Mutating a minibinder against a Pseudodesulfovibrio acyltransferase

The binder covers a surface of strands and loops near the N-terminus of an acyltransferase from Pseudodesulfovibrio sp. zrk46, where exposed backbone lies among nonpolar and charged side chains. The starting design, 65 residues long, meets it with two strands, the loop between them and a helix. All structures are computed, and every statement about binding is a prediction from a modeled interface, not a measurement.

Target sequence: MGSCGSMDILSDVEISCFKNMHMGEAVTVERRCSLFCANAELRIGDDVYLNKNVQLGSDGGGKVVVGSHVMFGPNTVVVTAIHNNDRLDIPMRRQGMTYDSVIIEDDVWIGANVVVLPGVTIGQGAIIGAGSVVTSDVEAFSVVGGVPAKLIRKRG

Starting binder: SNIRFIFKPERVTLSRKQMDTTFEYMNLLGDAVENGLPNLDEVFKEFQEWIKEEGLDMEVIMIVD

In silico complex, binder last:
């Protein structure tokens, strides 16, 4: 059975997975966010802010793990599934899916309009610039941006 | 069939205990839909009444696909 600490919920928030959804204390879910984990797992720590229209979760496999003190900018999407496409002789929608997990560690700041791809780990204290597509792991305390996201600098 | 819940507060803070109860209701409703149980409407009515009894200024819409 899922679990959740205290939560601030705003309007039009959709929740569609309960048994493998675990959230800590003081989570804020802004308008139009979607939280889901059908046949998957969603875990969120303490003091997490989901800005407007954030889509967070996994359907059909894998897991999404978010640490504590994480901020998501508006319209950010975490993706855990990819359509298989190795076959050229049948439509891609008939080739099935591959799932992989996404891990976002503590104290990460993800900007607006970011897409995080399957299999990515975003290390502690990283900053993801707005409009980025994160295609590979991000080292702790890095500032990255762009499509695909590349290192801009280290914090400190 | 999938079941989804859409929360319609202006802004509501739910305590851990209130979230536990919310999740309990959502799980019961999900099980009722998944297993075709006849008590779906009764359980949803209880959930809505509990929301009012707790003084939570929110509406919850249940969608079954």
């Amino acid at each position: 059975m899922g679990s959740c600490g205290s939560m601030d919920i705003l309007s039009d928030v959709e929740i569609s997975c309960f048994k493998n959804m675990h959230m800590g204390e003081a989570v804020t879910v802004e308008r139009r966010c979607s939280l889901f984990c059908a046949n998957a797992e969603l875990r969120i720590g303490d003091d997490v802010y989901l800005n407007k229209n954030v889509q967070l979760g996994s359907d059909g496999g894998g897991k999404v793990v978010v640490g504590s003190h994480v901020m998501f900018g508006p319209n950010t999407v975490v993706v855990t599934a990819i359509h298989n496409n190795d076959r050229l002789d049948i439509p891609m929608r008939r080739q099935g899916m591959t799932y992989d997990s996404v891990i976002i560690e503590d104290d990460v700041w993800i900007g607006a309009n970011v897409v995080v791809l399957p299999g990515v780990t975003i290390g502690q204290g990283a900053i993801i610039g707005a409009g980025s597509v994160v295609t590979s792991d991000v080292e702790a305390f890095s500032v990255v941006g762009g499509v695909p996201a590349k290192l801009i600098r280290k914090r400190g | 069939s999938n079941i989804r819940f859409i929360f319609k507060p202006e802004r509501v803070t739910l305590s851990r205990k209130q979230m536990d109860t919310t999740f309990e209701y959502m799980n019961l409703l999900g099980d009722a839909v998944e297993n075709g149980l006849p008590n779906l409407d009764e359980v949803f009515k209880e959930f809505q009444e509990w929301i009012k009894e707790e003084g939570l200024d929110m509406e919850v819409i249940m969608i079954v696909d």

Each candidate carries one binder mutation and is compared with the baseline, the best design so far.

With p.Arg16Tyr, predicted binding is weaker. In the baseline, this helix arginine rests against target Gly5 and forms a salt bridge with target Glu25. Tyrosine cannot supply that charge, a possible cause of the loss, though the candidate yields no reliable pose to inspect.

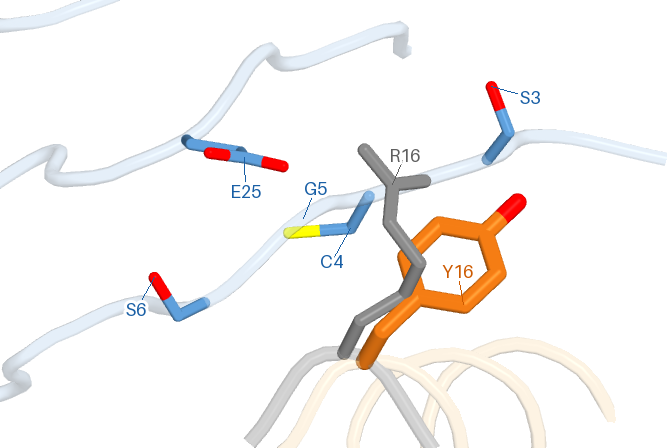
The p.Arg16Tyr site near target Gly5 and Glu25, with the old side chain in gray, the new one in orange and target residues in blue. Only one of the repeated predictions is pictured each time, with dashes for its possible hydrogen bonds; the description keeps to bonds found in a majority of the models.

The p.Phe23Met candidate ranks lower. Further along the helix, Phe23 lies against target Gly2, Ser3, Cys4 and Met21. The mutant's placement is uncertain, but a flexible methionine may fill this space less well than a broad, rigid ring.

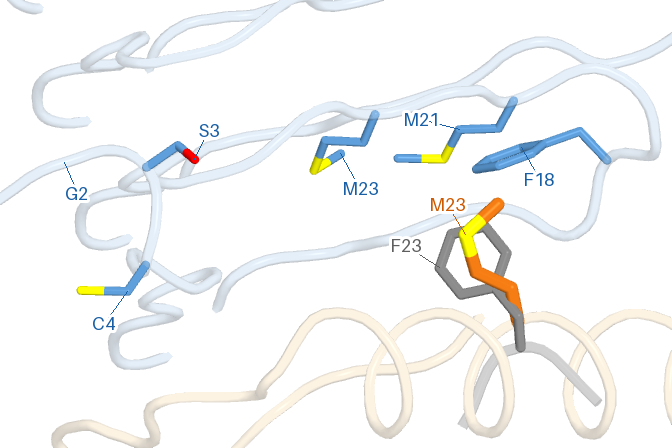
The p.Phe23Met mutation with target Cys4, Phe18, Met21 and Met23.

At the same position, p.Phe23Asp brings a large predicted loss, again without a dependable pose. Aspartate gives up the ring and puts a charge beside nonpolar groups, which may explain why it fares worse than methionine.

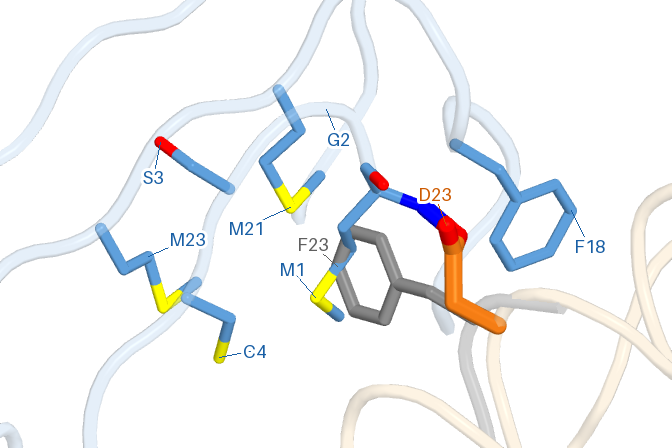
The p.Phe23Asp mutation beside target Cys4, Phe18, Met21 and Met23.

For p.Phe5Ile, predicted binding is essentially unchanged. In the first strand, Phe5 makes a backbone hydrogen bond with target Ile15 and packs against target Phe18. Isoleucine keeps the bond but not the packing, so the ring contact appears dispensable. Phe5 stays.

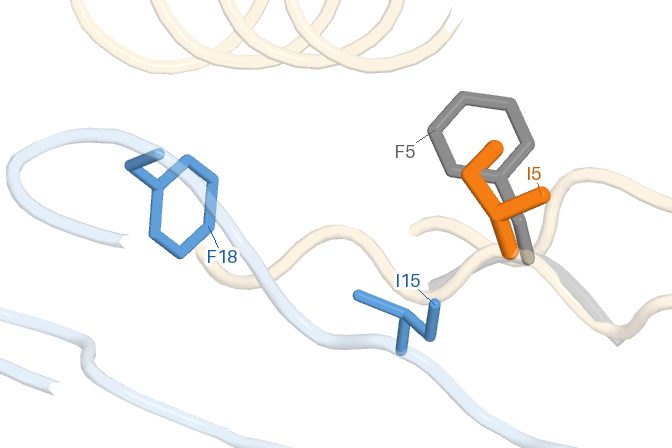
The p.Phe5Ile mutation with target Ile15 and Phe18.

The p.Glu24Asp candidate ranks level with the baseline and is not kept. This helix glutamate has no persistent target contact, and aspartate only grazes target Met1. Binder Leu14 also stops packing against target Ile9, at no evident cost.

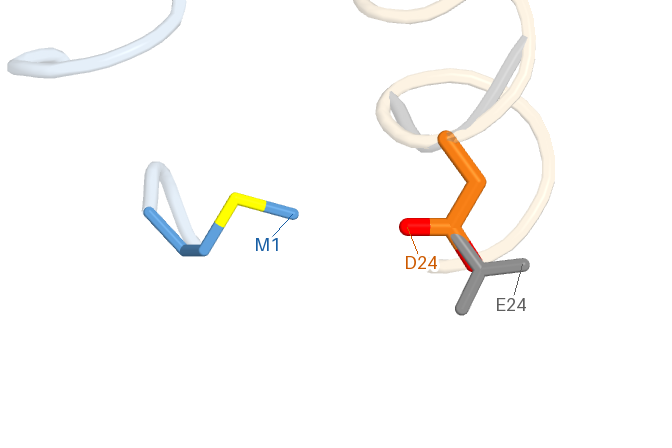
The p.Glu24Asp mutation near target Met1.

The calculation strongly disfavors p.Phe5Lys. No trustworthy pose shows what becomes of the contacts with target Ile15 and Phe18. Since isoleucine is tolerated, the likelier problem is a charge in nonpolar surroundings, rather than the missing ring.

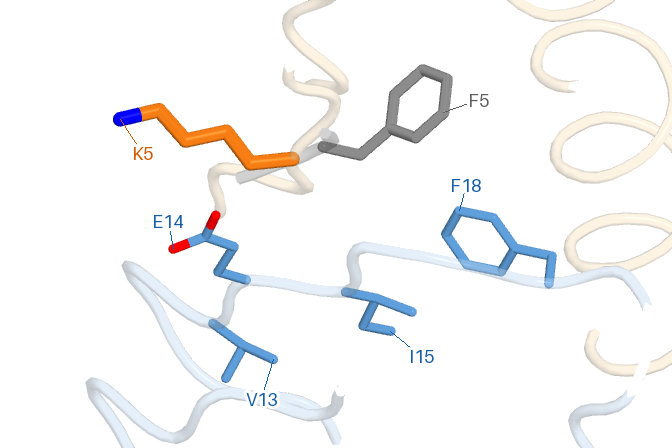
The p.Phe5Lys mutation alongside target Val13, Glu14, Ile15 and Phe18.

With p.Met19Arg, predicted binding is stronger, and this candidate becomes the baseline. The helix methionine packs against target Cys4, Gly5 and Met7. Arginine retains Met7, adds packing on target Met23, and hydrogen bonds to target Ser6 and the backbone of Met23 and Gly24. Its long stem and polar tip seem to suit a site mixing nonpolar side chains with hydrogen-bond acceptors.

Elsewhere, binder Leu14 gains a backbone bond with target Ser6, binder Phe23 reaches target Met7, and binder Asn27 bonds to the backbone of target Lys19. Binder Lys8 loses its packing on target Asp12, as does binder Pro9 on target Ile9 and Leu10.

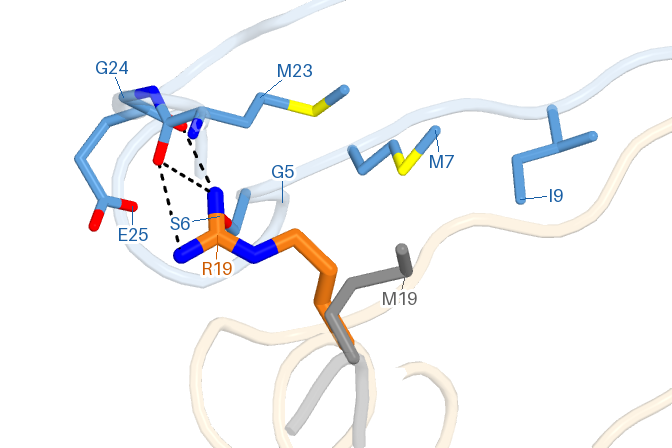
The p.Met19Arg mutation among target Ser6, Met7, Met23 and Gly24.

The calculation is indifferent to p.Ile3Leu. Ile3, in the first strand, leans on target Phe18, whereas leucine only brushes that ring and target Ser16. The exact fit seems to matter little, and Ile3 remains.

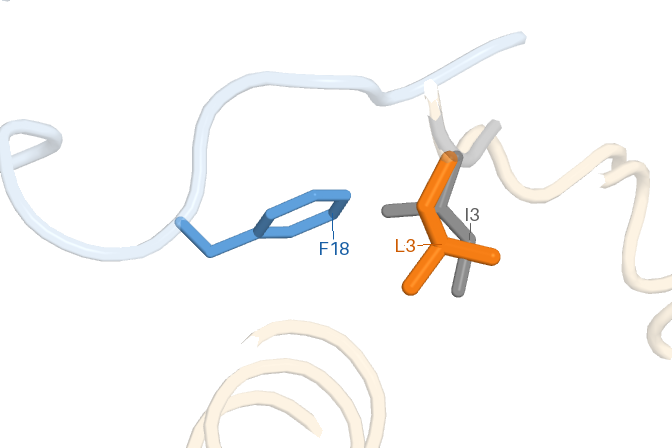
The p.Ile3Leu mutation next to target Phe18.

The p.Ser15Thr candidate ranks about the same and is set aside. In the loop before the helix, both serine and threonine make only glancing contact with target Ser6, so the extra methyl group apparently adds little.

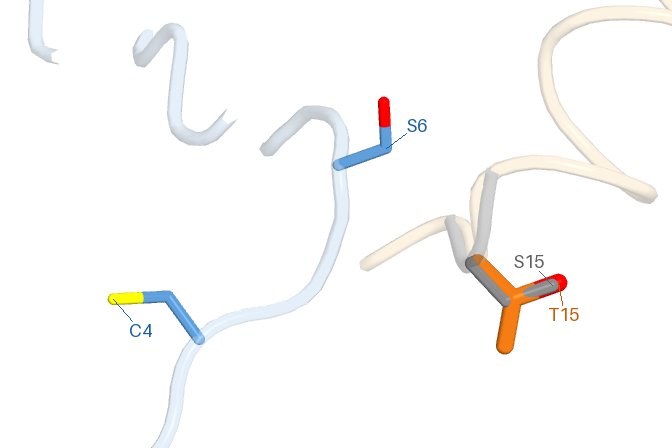
The p.Ser15Thr mutation near target Cys4 and Ser6.

Predicted binding is much weaker with p.Phe7Ala. In the first strand, Phe7 packs against target Ile9 and Ile15 and pairs its backbone with target Asp12 and Val13. Alanine sits in a shifted pose, touching target Ile9 and Leu10 without those backbone bonds. Binder Leu14 gains packing on target Met7, but binder Arg4 leaves target Ser16, binder Phe5 loses its bond to target Ile15, and binder Lys8 loses its salt bridge to target Asp12. The ring probably holds the whole strand in register.

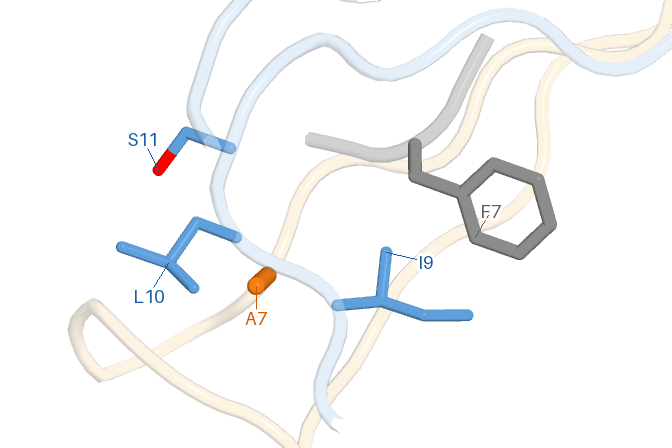
The p.Phe7Ala mutation with target Ile9, Leu10 and Ser11, the old binder overlaid on the new pose.

The p.Phe5Asn candidate ranks far lower. Its pose is too uncertain to trace the contacts with target Ile15 and Phe18. Asparagine is uncharged, so together with lysine and isoleucine it suggests that this position needs nonpolar character, not merely neutrality.

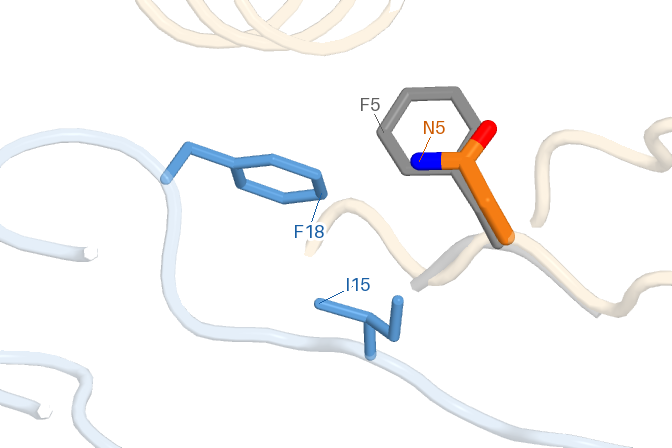
The p.Phe5Asn mutation beside target Ile15 and Phe18.

The mutation p.Val12Ile gives a predicted loss. In the second strand, both residues make the same backbone hydrogen bond with target Ile9, so the contacts do not explain the result.

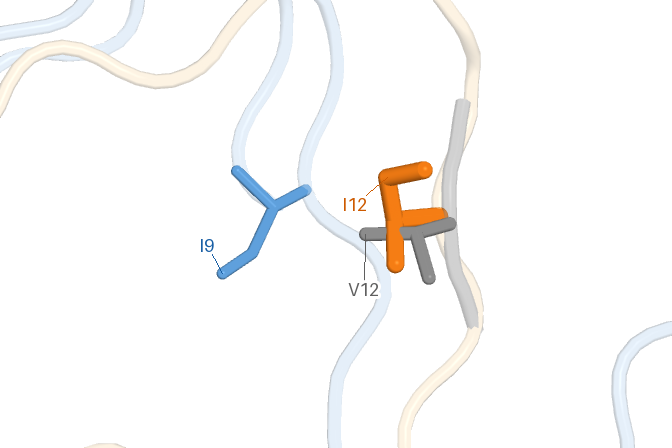
The p.Val12Ile mutation with target Ile9.

The calculation strongly favors p.Pro9Met, which joins Arg19 in the new baseline. In the loop between the strands, proline offers only a backbone hydrogen bond with target Ser11. Methionine keeps it and packs against target Ile9. Covering that nonpolar side chain plausibly helps, and release from proline's backbone constraint may also contribute.

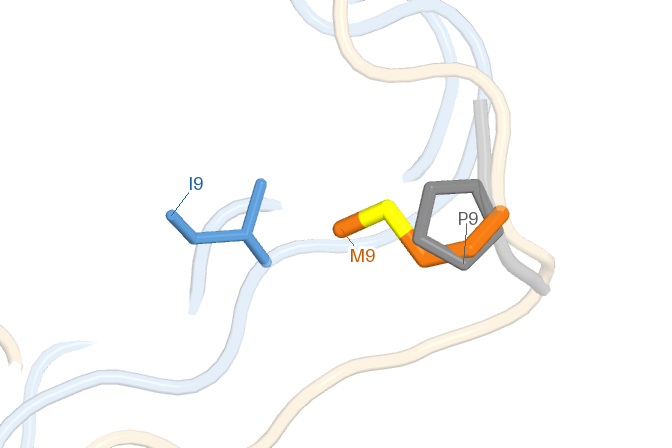
The p.Pro9Met mutation next to target Ile9.

Predicted binding is weaker with p.Lys8Asp. The loop lysine forms a salt bridge with target Asp12, while aspartate sets one negative charge near another, probably turning attraction into repulsion. Binder Asn27 also loses its packing against target Lys19.

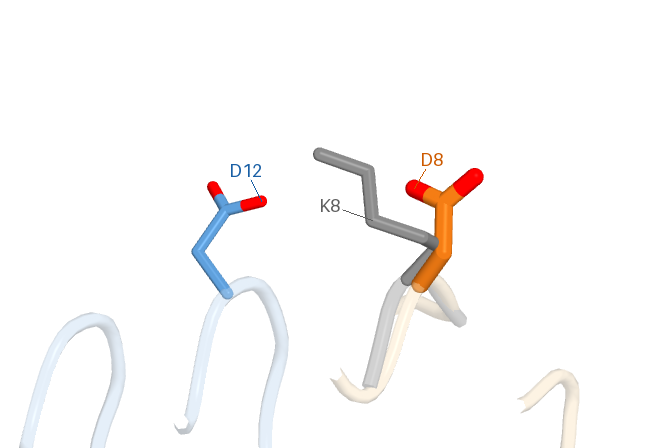
The p.Lys8Asp mutation near target Asp12.

For p.Arg16Lys, the ranking hardly moves, and Arg16 is retained. Lysine still packs against target Glu25 but loses the salt bridge, which binder Arg19 takes up. That handover may explain the tolerance. Tyrosine was tried before Arg19 was present, so the two substitutions are not directly comparable.

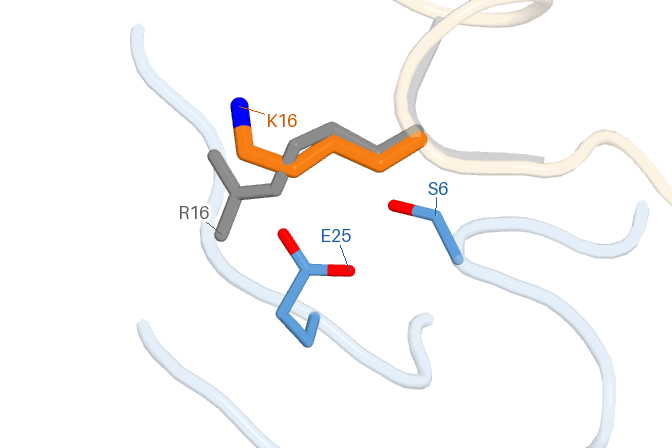
The p.Arg16Lys mutation with target Ser6 and Glu25.

A large predicted loss follows p.Glu59Lys. Neither residue at this loop position has a lasting target contact, yet the interface shifts. Packing is lost between binder Arg4 and target Ser16 and between binder Phe7 and target Val13, along with binder Glu10's backbone bond to target Ser11. Binder Lys8 and Leu14 gain packing on target Asp12 and Met7, respectively, and binder Met9 gains a hydrogen bond to target Ser11. The charge reversal may disturb the binder's own fold, but the contacts leave the cause unsettled.

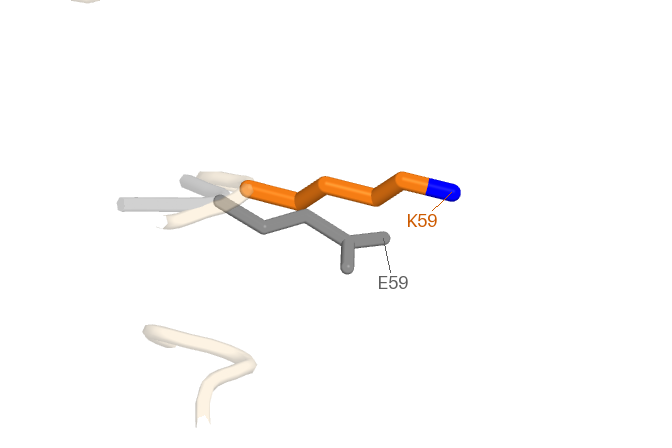
The p.Glu59Lys site, with no target residue close enough to draw.

The best design carries p.Met19Arg and p.Pro9Met. It ranks far higher than the start, and its interface is predicted with confidence.

Final binder: SNIRFIFKMERVTLSRKQRDTTFEYMNLLGDAVENGLPNLDEVFKEFQEWIKEEGLDMEVIMIVD

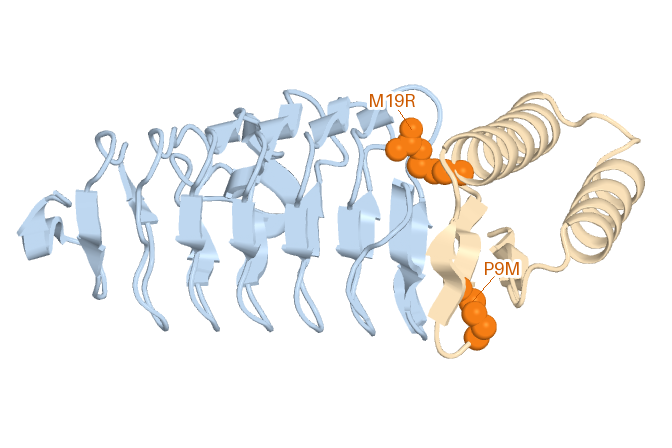
The final complex, with the target in pale blue, the binder in pale orange and side chains that differ from the start as orange spheres.

For this target, the predictions favor a binder that pairs its backbone with the stretch from target Ser6 to Ile15 and covers the nonpolar side chains nearby. That means a large hydrophobic residue such as phenylalanine at binder position 7, phenylalanine or isoleucine at 5, methionine at 9 against target Ile9, and phenylalanine at 23 against target Met7, Met21 and Met23. They also favor arginine at binder position 19 for its hydrogen bonds, lysine at 8 facing target Asp12, and arginine or lysine at 16 near target Glu25. The modeled salt bridges from binder Arg4, Glu10, Arg11, Asp31 and Glu34 remain untested by mutation.

Conservative changes at binder positions 3, 15 and 24 make little predicted difference. The calculation argues against polar residues at 5, alanine at 7, a negative charge at 8, isoleucine at 12, tyrosine at 16, methionine or aspartate at 23, and lysine at 59, even though that last position lies outside the interface.